The target is an HTH cro/C1-type domain-containing protein from Actinomycetes. Its site is two helical stretches joined by a short loop, with acidic and basic side chains around an exposed isoleucine. The binder is an antibody Fv, numbered sequentially along each chain. All structures and binding effects here are computed, and none is measured.

Target sequence: MDDEMERRIGIAIRQWRIDAGLSQDELADRASLSRSAVQALETGRGSRLATLIRVLRALDRADALDALAPRTGPSPIEQLAAQRRADRRTSRAPRVGRRG

Starting design: VH: EVQLQQSGAELVRPGALVKLSCKASGFTYTDYVFHWVKQRPEQGLEWIGWIVSVTGKIIYDPRFRGKASITADTSSNTAYLQLSSLTSEDAAVYYCATGDDTNPGILAYWGQGTTLTVSA VL: DIQMTQSPSSLFASLGGKVTITCKASQDISKSLAWFQHKPGKGPRLLIHYTSKLAPGIPSRFSGSGSGRDYSFSISNLEPEDIATYYCLQSRSGRTFGGGTKLEIK

At the start, the heavy chain covers target Arg14, Ile18, Asp19 and the loop, while the light chain mainly faces Asp25, Glu26, Asp29 and Arg30.

The first mutant has isoleucine in place of heavy Trp50, which lies against target Ile18 through Gly21, and glutamate in place of light Ser32, which hydrogen-bonds to target Arg30. The predicted verdict on binding: much worse. No reliable pose emerges. Isoleucine may cover too little of the loop, or glutamate may be repelled by target Glu26.

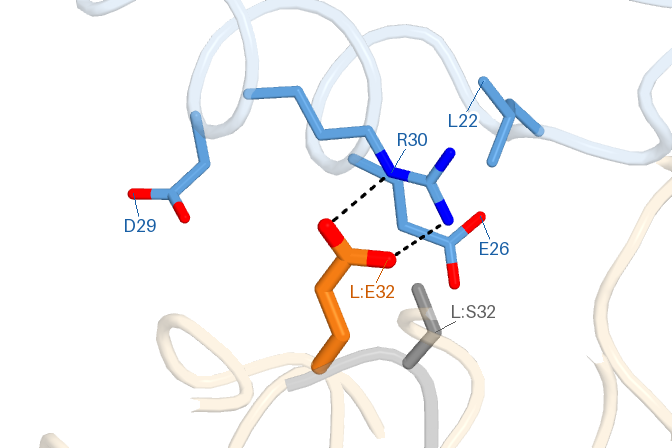
Glutamate (orange) in place of light Ser32 (gray), with target Leu22, Glu26, Asp29 and Arg30 (blue). Throughout, dashed lines are the polar contacts of just the one model drawn; some don't hold up in repeat predictions, and the text doesn't count them.

Next, tyrosine goes in place of heavy Lys57, salt-bridged to target Asp19, and arginine in place of light Tyr50, which touches target Glu26 and hydrogen-bonds to Asp29. This mutant is expected to fall short of the best design so far, still the starting one. Its placement is uncertain, though losing a charge pair or an aromatic contact could each matter.

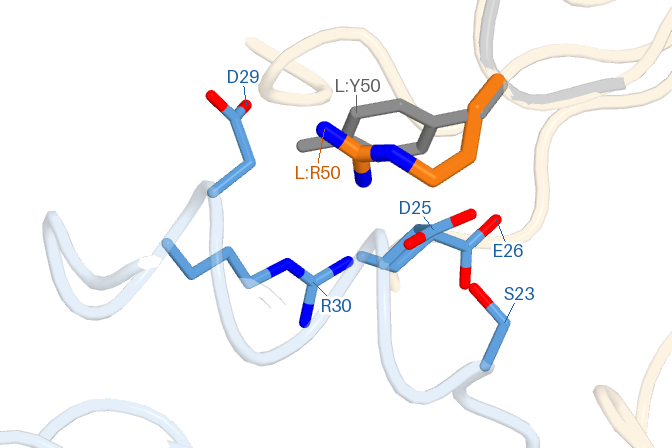
Arginine in place of light Tyr50, laid onto the earlier pose, near target Asp25, Glu26 and Asp29.

Another mutant takes valine in place of heavy Trp50, over the target loop, and lysine in place of light Tyr50, beside Glu26 and Asp29. Binding should weaken sharply. The model cannot settle on a pose. Lysine looks complementary to those acids, but removing both rings probably costs too much surface.

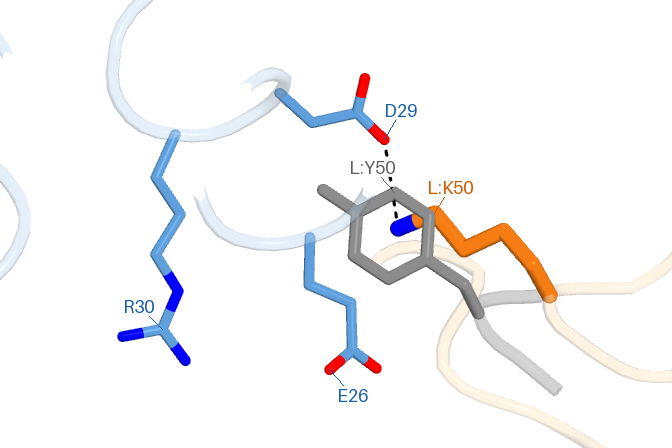
Lysine in place of light Tyr50, with target Glu26, Asp29 and Arg30.

Now tryptophan goes in place of heavy Val33, which grazes target Ile18, with arginine again in place of light Tyr50 at the acidic patch. Against the best design so far, this mutant is predicted to bind far more weakly. With no dependable pose, crowding near Ile18 and loss of the tyrosine both remain possible causes.

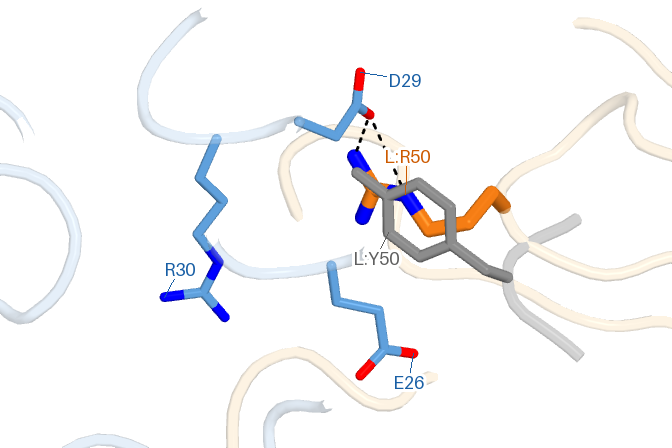
Arginine in place of light Tyr50, with target Glu26, Asp29 and Arg30.

The next changes are aspartate in place of heavy Asn103, which rests on target Ser23, and isoleucine in place of heavy Ala108, which has no consistent target contact. The computed verdict: improved, and both are carried forward. The pose shifts, and Asp103 keeps Ser23 while adding a salt bridge to target Arg17 and a hydrogen bond to the Gln24 backbone. Heavy Asp101 gains a backbone hydrogen bond with target Arg14. The new charge pair is a plausible reason, but an indirect effect of Ile108, still off the interface, cannot be excluded.

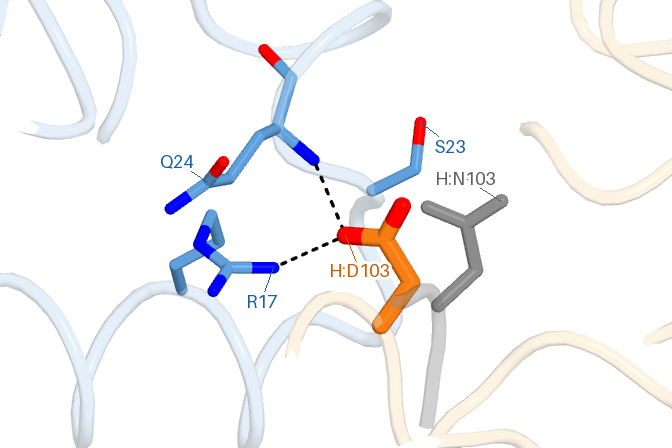
Aspartate in place of heavy Asn103, with target Arg17, Ser23 and Gln24.

On that design, tryptophan goes in place of heavy Pro104, which sits against target Ile18, and glutamine in place of light Gly94, which makes no regular contact. The mutant is expected to trail the best design so far by a wide margin. No clear pose results. Both changes alter backbone preferences, so either could distort its loop.

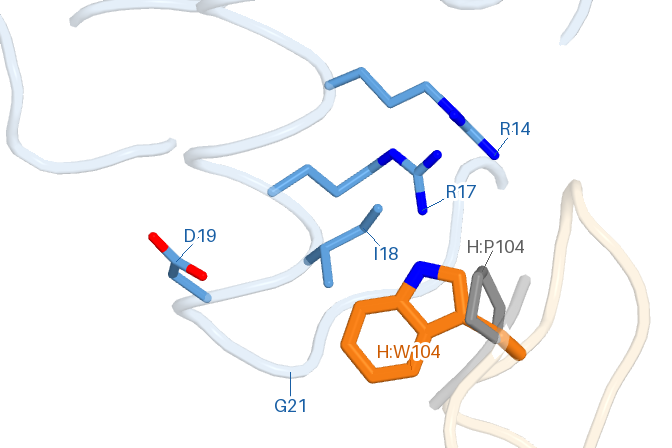
Tryptophan in place of heavy Pro104, with target Arg14, Arg17 and Ile18.

Next come methionine in place of heavy Asp31, which pairs with target Arg14 and touches Ile18, and tryptophan in place of heavy Asp101, which has the backbone hydrogen bond with Arg14. The model says binding should weaken greatly. It finds no trustworthy pose, and stripping both acids from around an arginine is a likely cause.

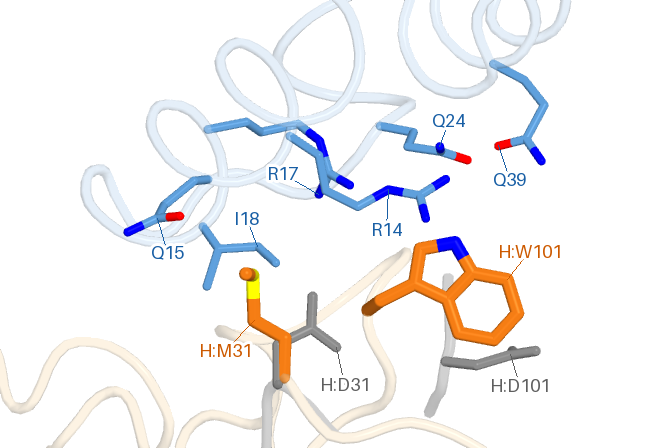
Methionine in place of heavy Asp31 and tryptophan in place of heavy Asp101, with target Arg14, Gln15, Arg17 and Ile18.

Another mutant combines histidine in place of heavy Lys57, now simply resting on target Asp19, with tryptophan in place of heavy Pro104 at Ile18. Predicted binding is far weaker than for the best design so far. The pose is unresolved. Suspicion falls on the recurring tryptophan, although histidine may contribute.

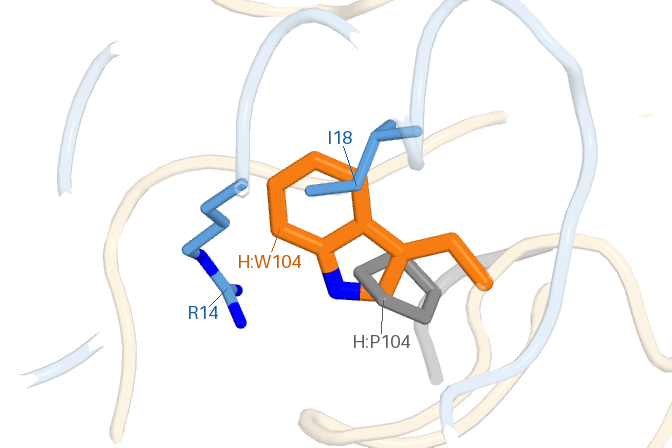
Tryptophan in place of heavy Pro104, laid onto the earlier pose, with target Arg14 and Ile18.

Then glutamine goes in place of heavy Pro104, against Ile18, and lysine in place of light Arg92, which touches target Arg30 despite their like charges. The modelled verdict: much worse. Again there is no firm pose. Lysine retains the repulsion, while glutamine gives up a rigid, nonpolar ring.

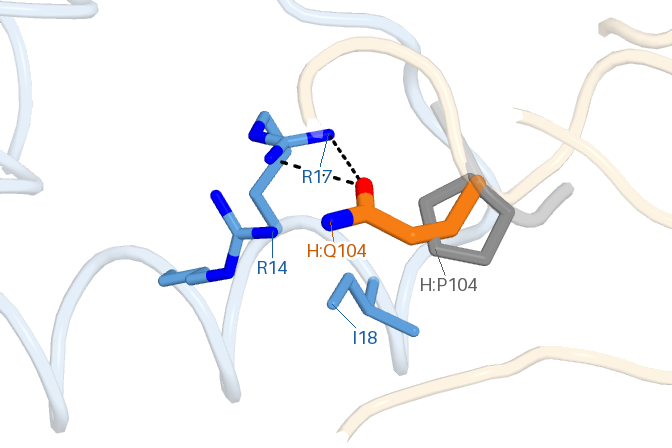
Glutamine in place of heavy Pro104, with target Arg14, Arg17 and Ile18.

The next mutant has only proline in place of heavy Gly105, which has no lasting target contact. It is expected to surpass the best design so far, and it takes over. Pro105 nestles against target Ile18 and Gly21, and heavy Thr55 gains contact with Gln15. Proline probably both adds nonpolar surface and stiffens CDR-H3 in a useful shape.

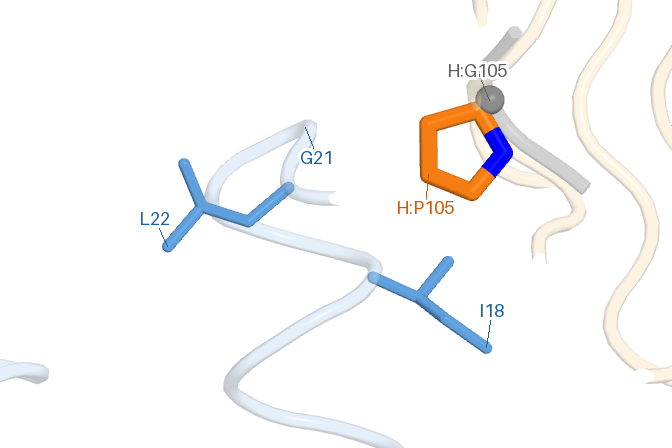
Proline in place of heavy Gly105, with target Ile18, Gly21 and Leu22.

From there, asparagine goes in place of heavy Ile106, which contacts target Ser23, and tyrosine in place of light Ser91, which hydrogen-bonds to target Glu26. Binding is predicted to weaken steeply. No convincing pose is found. Tyrosine may not fit where serine does, or asparagine may be too polar for its position.

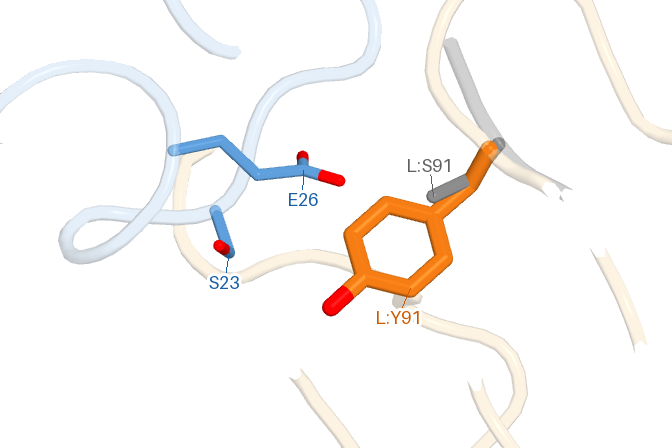
Tyrosine in place of light Ser91, laid onto the earlier pose, with target Ser23 and Glu26.

Next is tyrosine in place of light Ser32, now hydrogen-bonded to target Glu26, with histidine in place of light Tyr50, which spans Asp25, Glu26 and Asp29. Compared with the best design so far, the mutant is computed to bind more weakly. Tyr32 touches target Leu22 and Glu26, and His50 touches Glu26 and Asp29, but both original hydrogen bonds disappear. Heavy Trp50 also loses target Ala20, and heavy Thr55 loses packing against Asp19. Mere contact seems a poor substitute for hydroxyls placed to meet carboxylates.

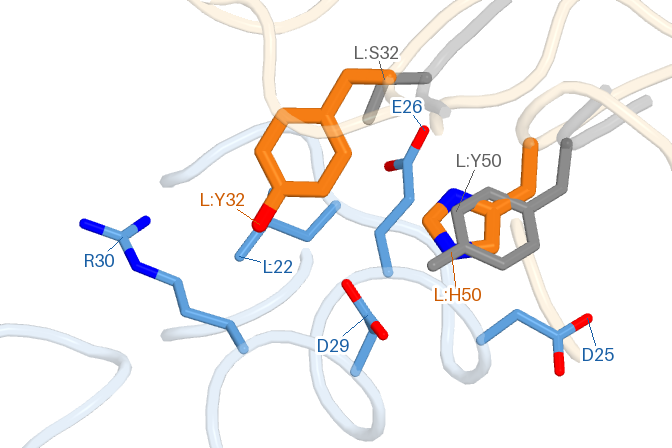
Tyrosine in place of light Ser32 and histidine in place of light Tyr50, with target Leu22, Asp25, Glu26 and Asp29.

Now proline goes in place of heavy Tyr32, which makes no stable target contact, and leucine in place of heavy Ile106, against target Ser23. The predicted verdict: improved, so both stay. Pro32 remains off the target, Leu106 only brushes Ser23, and heavy Trp50 loses Ala20. The contacts do not explain this gain.

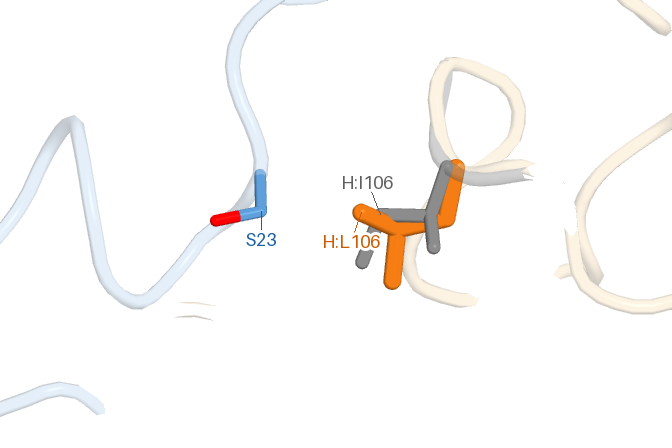
Leucine in place of heavy Ile106, with target Ser23.

The following mutant has alanine in place of heavy Thr55, which touches target Gln15 and hydrogen-bonds to Asp19, and glycine in place of light Tyr50, across the acidic patch. It is expected to fall far short of the best design so far. Ala55 hardly reaches Asp19, Gly50 loses the target, and the pose shifts. Light Arg95 gains a salt bridge to Glu26 and light Arg92 a backbone hydrogen bond with Arg30. However, heavy Asp101 loses the salt bridge it had formed with Arg14, heavy Thr102 leaves Gln24, and light Ser32 loses its bond to Glu26. Trimming both side chains apparently lets the interface slip.

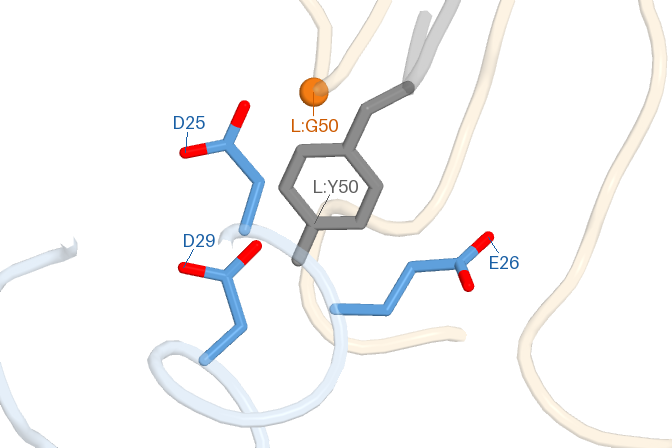
Glycine in place of light Tyr50, with target Asp25, Glu26 and Asp29.

Then isoleucine alone goes in place of heavy Pro104, which now touches target Arg14 and Ile18. In the model, binding should weaken severely. Ile104 still meets Ile18, and heavy Pro105 gains Leu22, but heavy Asp31 loses Ile18, Asp101 its salt bridge to Arg14, and Thr102 its backbone hydrogen bond with Arg17. Hydrophobicity is evidently not enough. Proline probably holds its neighbors in position, which also fits the tryptophan and glutamine results.

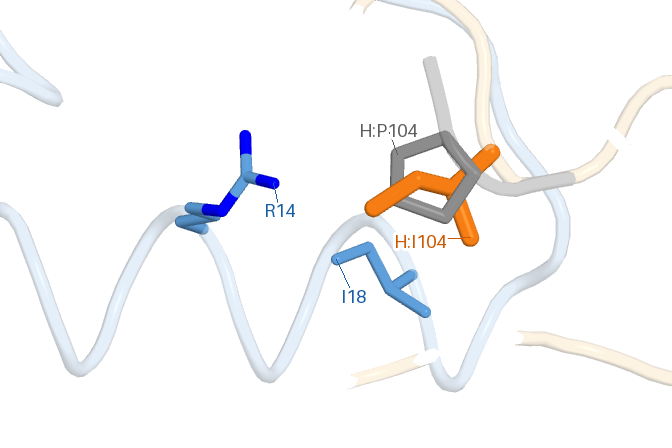
Isoleucine in place of heavy Pro104, with target Arg14 and Ile18.

Next, lysine goes in place of heavy Asp31 and serine in place of heavy Asp103, the salt-bridge partners of target Arg14 and Arg17 respectively. Against the best design so far, predicted binding is much weaker. Lys31 only skims target Ile11 and Gln15, and Ser103 makes no sustained contact. Heavy Thr102 loses Arg17 and Gln24 and heavy Pro105 loses Ile18, though light Arg92 gains contact with Arg30. Lost charge complementarity is the likely explanation.

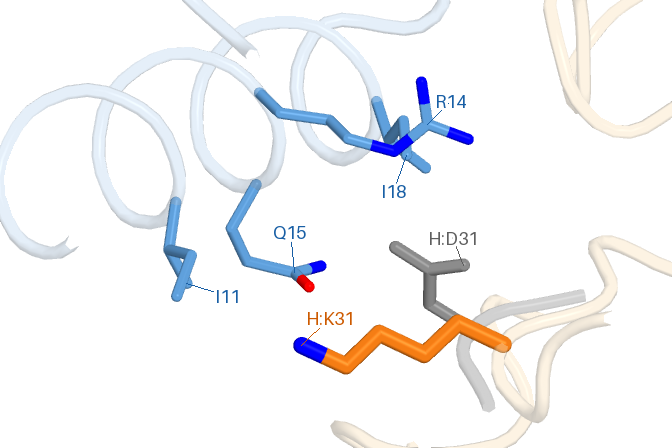
Lysine in place of heavy Asp31, with target Ile11, Arg14, Gln15 and Ile18.

Another mutant puts threonine in place of heavy Asp101, paired with target Arg14, and arginine in place of heavy Pro105, against Ile18 and Gly21. The computed verdict: much worse. The pose is undetermined, but the changes remove an acid and put a long, positive side chain near the target's arginines.

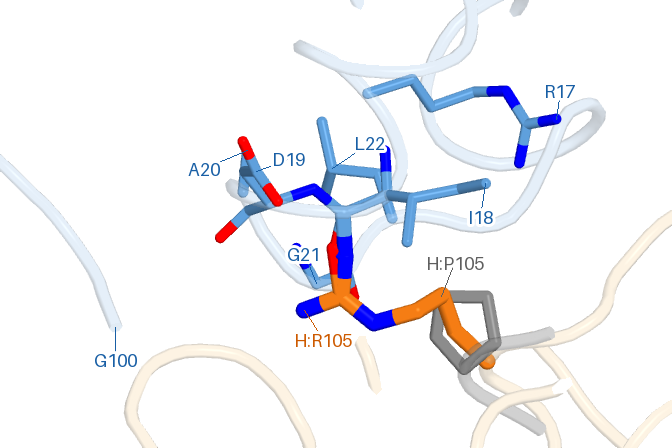
Arginine in place of heavy Pro105, with target Arg17, Ile18, Gly21 and Leu22.

The best design overall carries heavy Pro32, Asp103, Pro105, Leu106 and Ile108, with the light chain unchanged. It has a confidently modelled interface and is predicted to bind far better than the start.

Final design: VH: EVQLQQSGAELVRPGALVKLSCKASGFTYTDPVFHWVKQRPEQGLEWIGWIVSVTGKIIYDPRFRGKASITADTSSNTAYLQLSSLTSEDAAVYYCATGDDTDPPLLIYWGQGTTLTVSA VL: DIQMTQSPSSLFASLGGKVTITCKASQDISKSLAWFQHKPGKGPRLLIHYTSKLAPGIPSRFSGSGSGRDYSFSISNLEPEDIATYYCLQSRSGRTFGGGTKLEIK

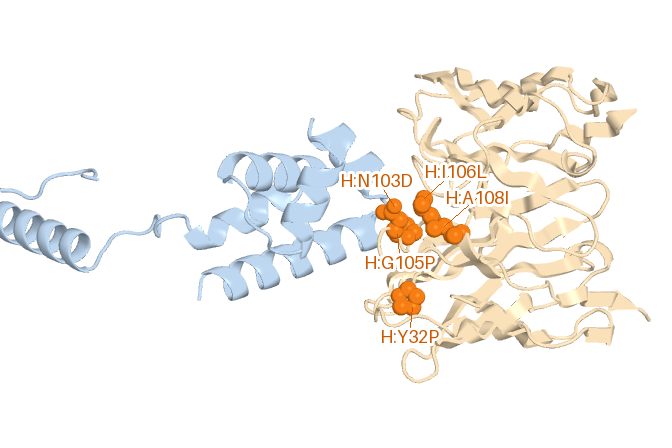
The final complex, with the target pale blue, the binder pale orange and side chains that differ from the start as orange spheres.

For this target, the predictions favor acids at heavy 31 and 101 facing Arg14, and at heavy 103 facing Arg17. Target Ile18 suits compact nonpolar partners, namely heavy Val52, Pro104 and Pro105, and the prolines have the clearest support because each position is tested alone. Heavy Trp50 supplies a broad ring against target Gly21, and light Arg95 hydrogen-bonds to that residue's backbone. The target's acids appear to prefer well-placed hydroxyls: heavy Thr55 for Asp19, light Ser32 and Ser91 for Glu26, and light Tyr50 for Asp29. Heavy Lys57 and light Lys53 add contacts with Asp19 and Asp25.

The predictions argue against replacing heavy Pro104, removing the acids near the target's arginines, shrinking heavy Trp50, or trading light Tyr50 for a positive charge or a smaller residue. Apart from Pro104, those warnings rest on paired changes, so each position's share is uncertain.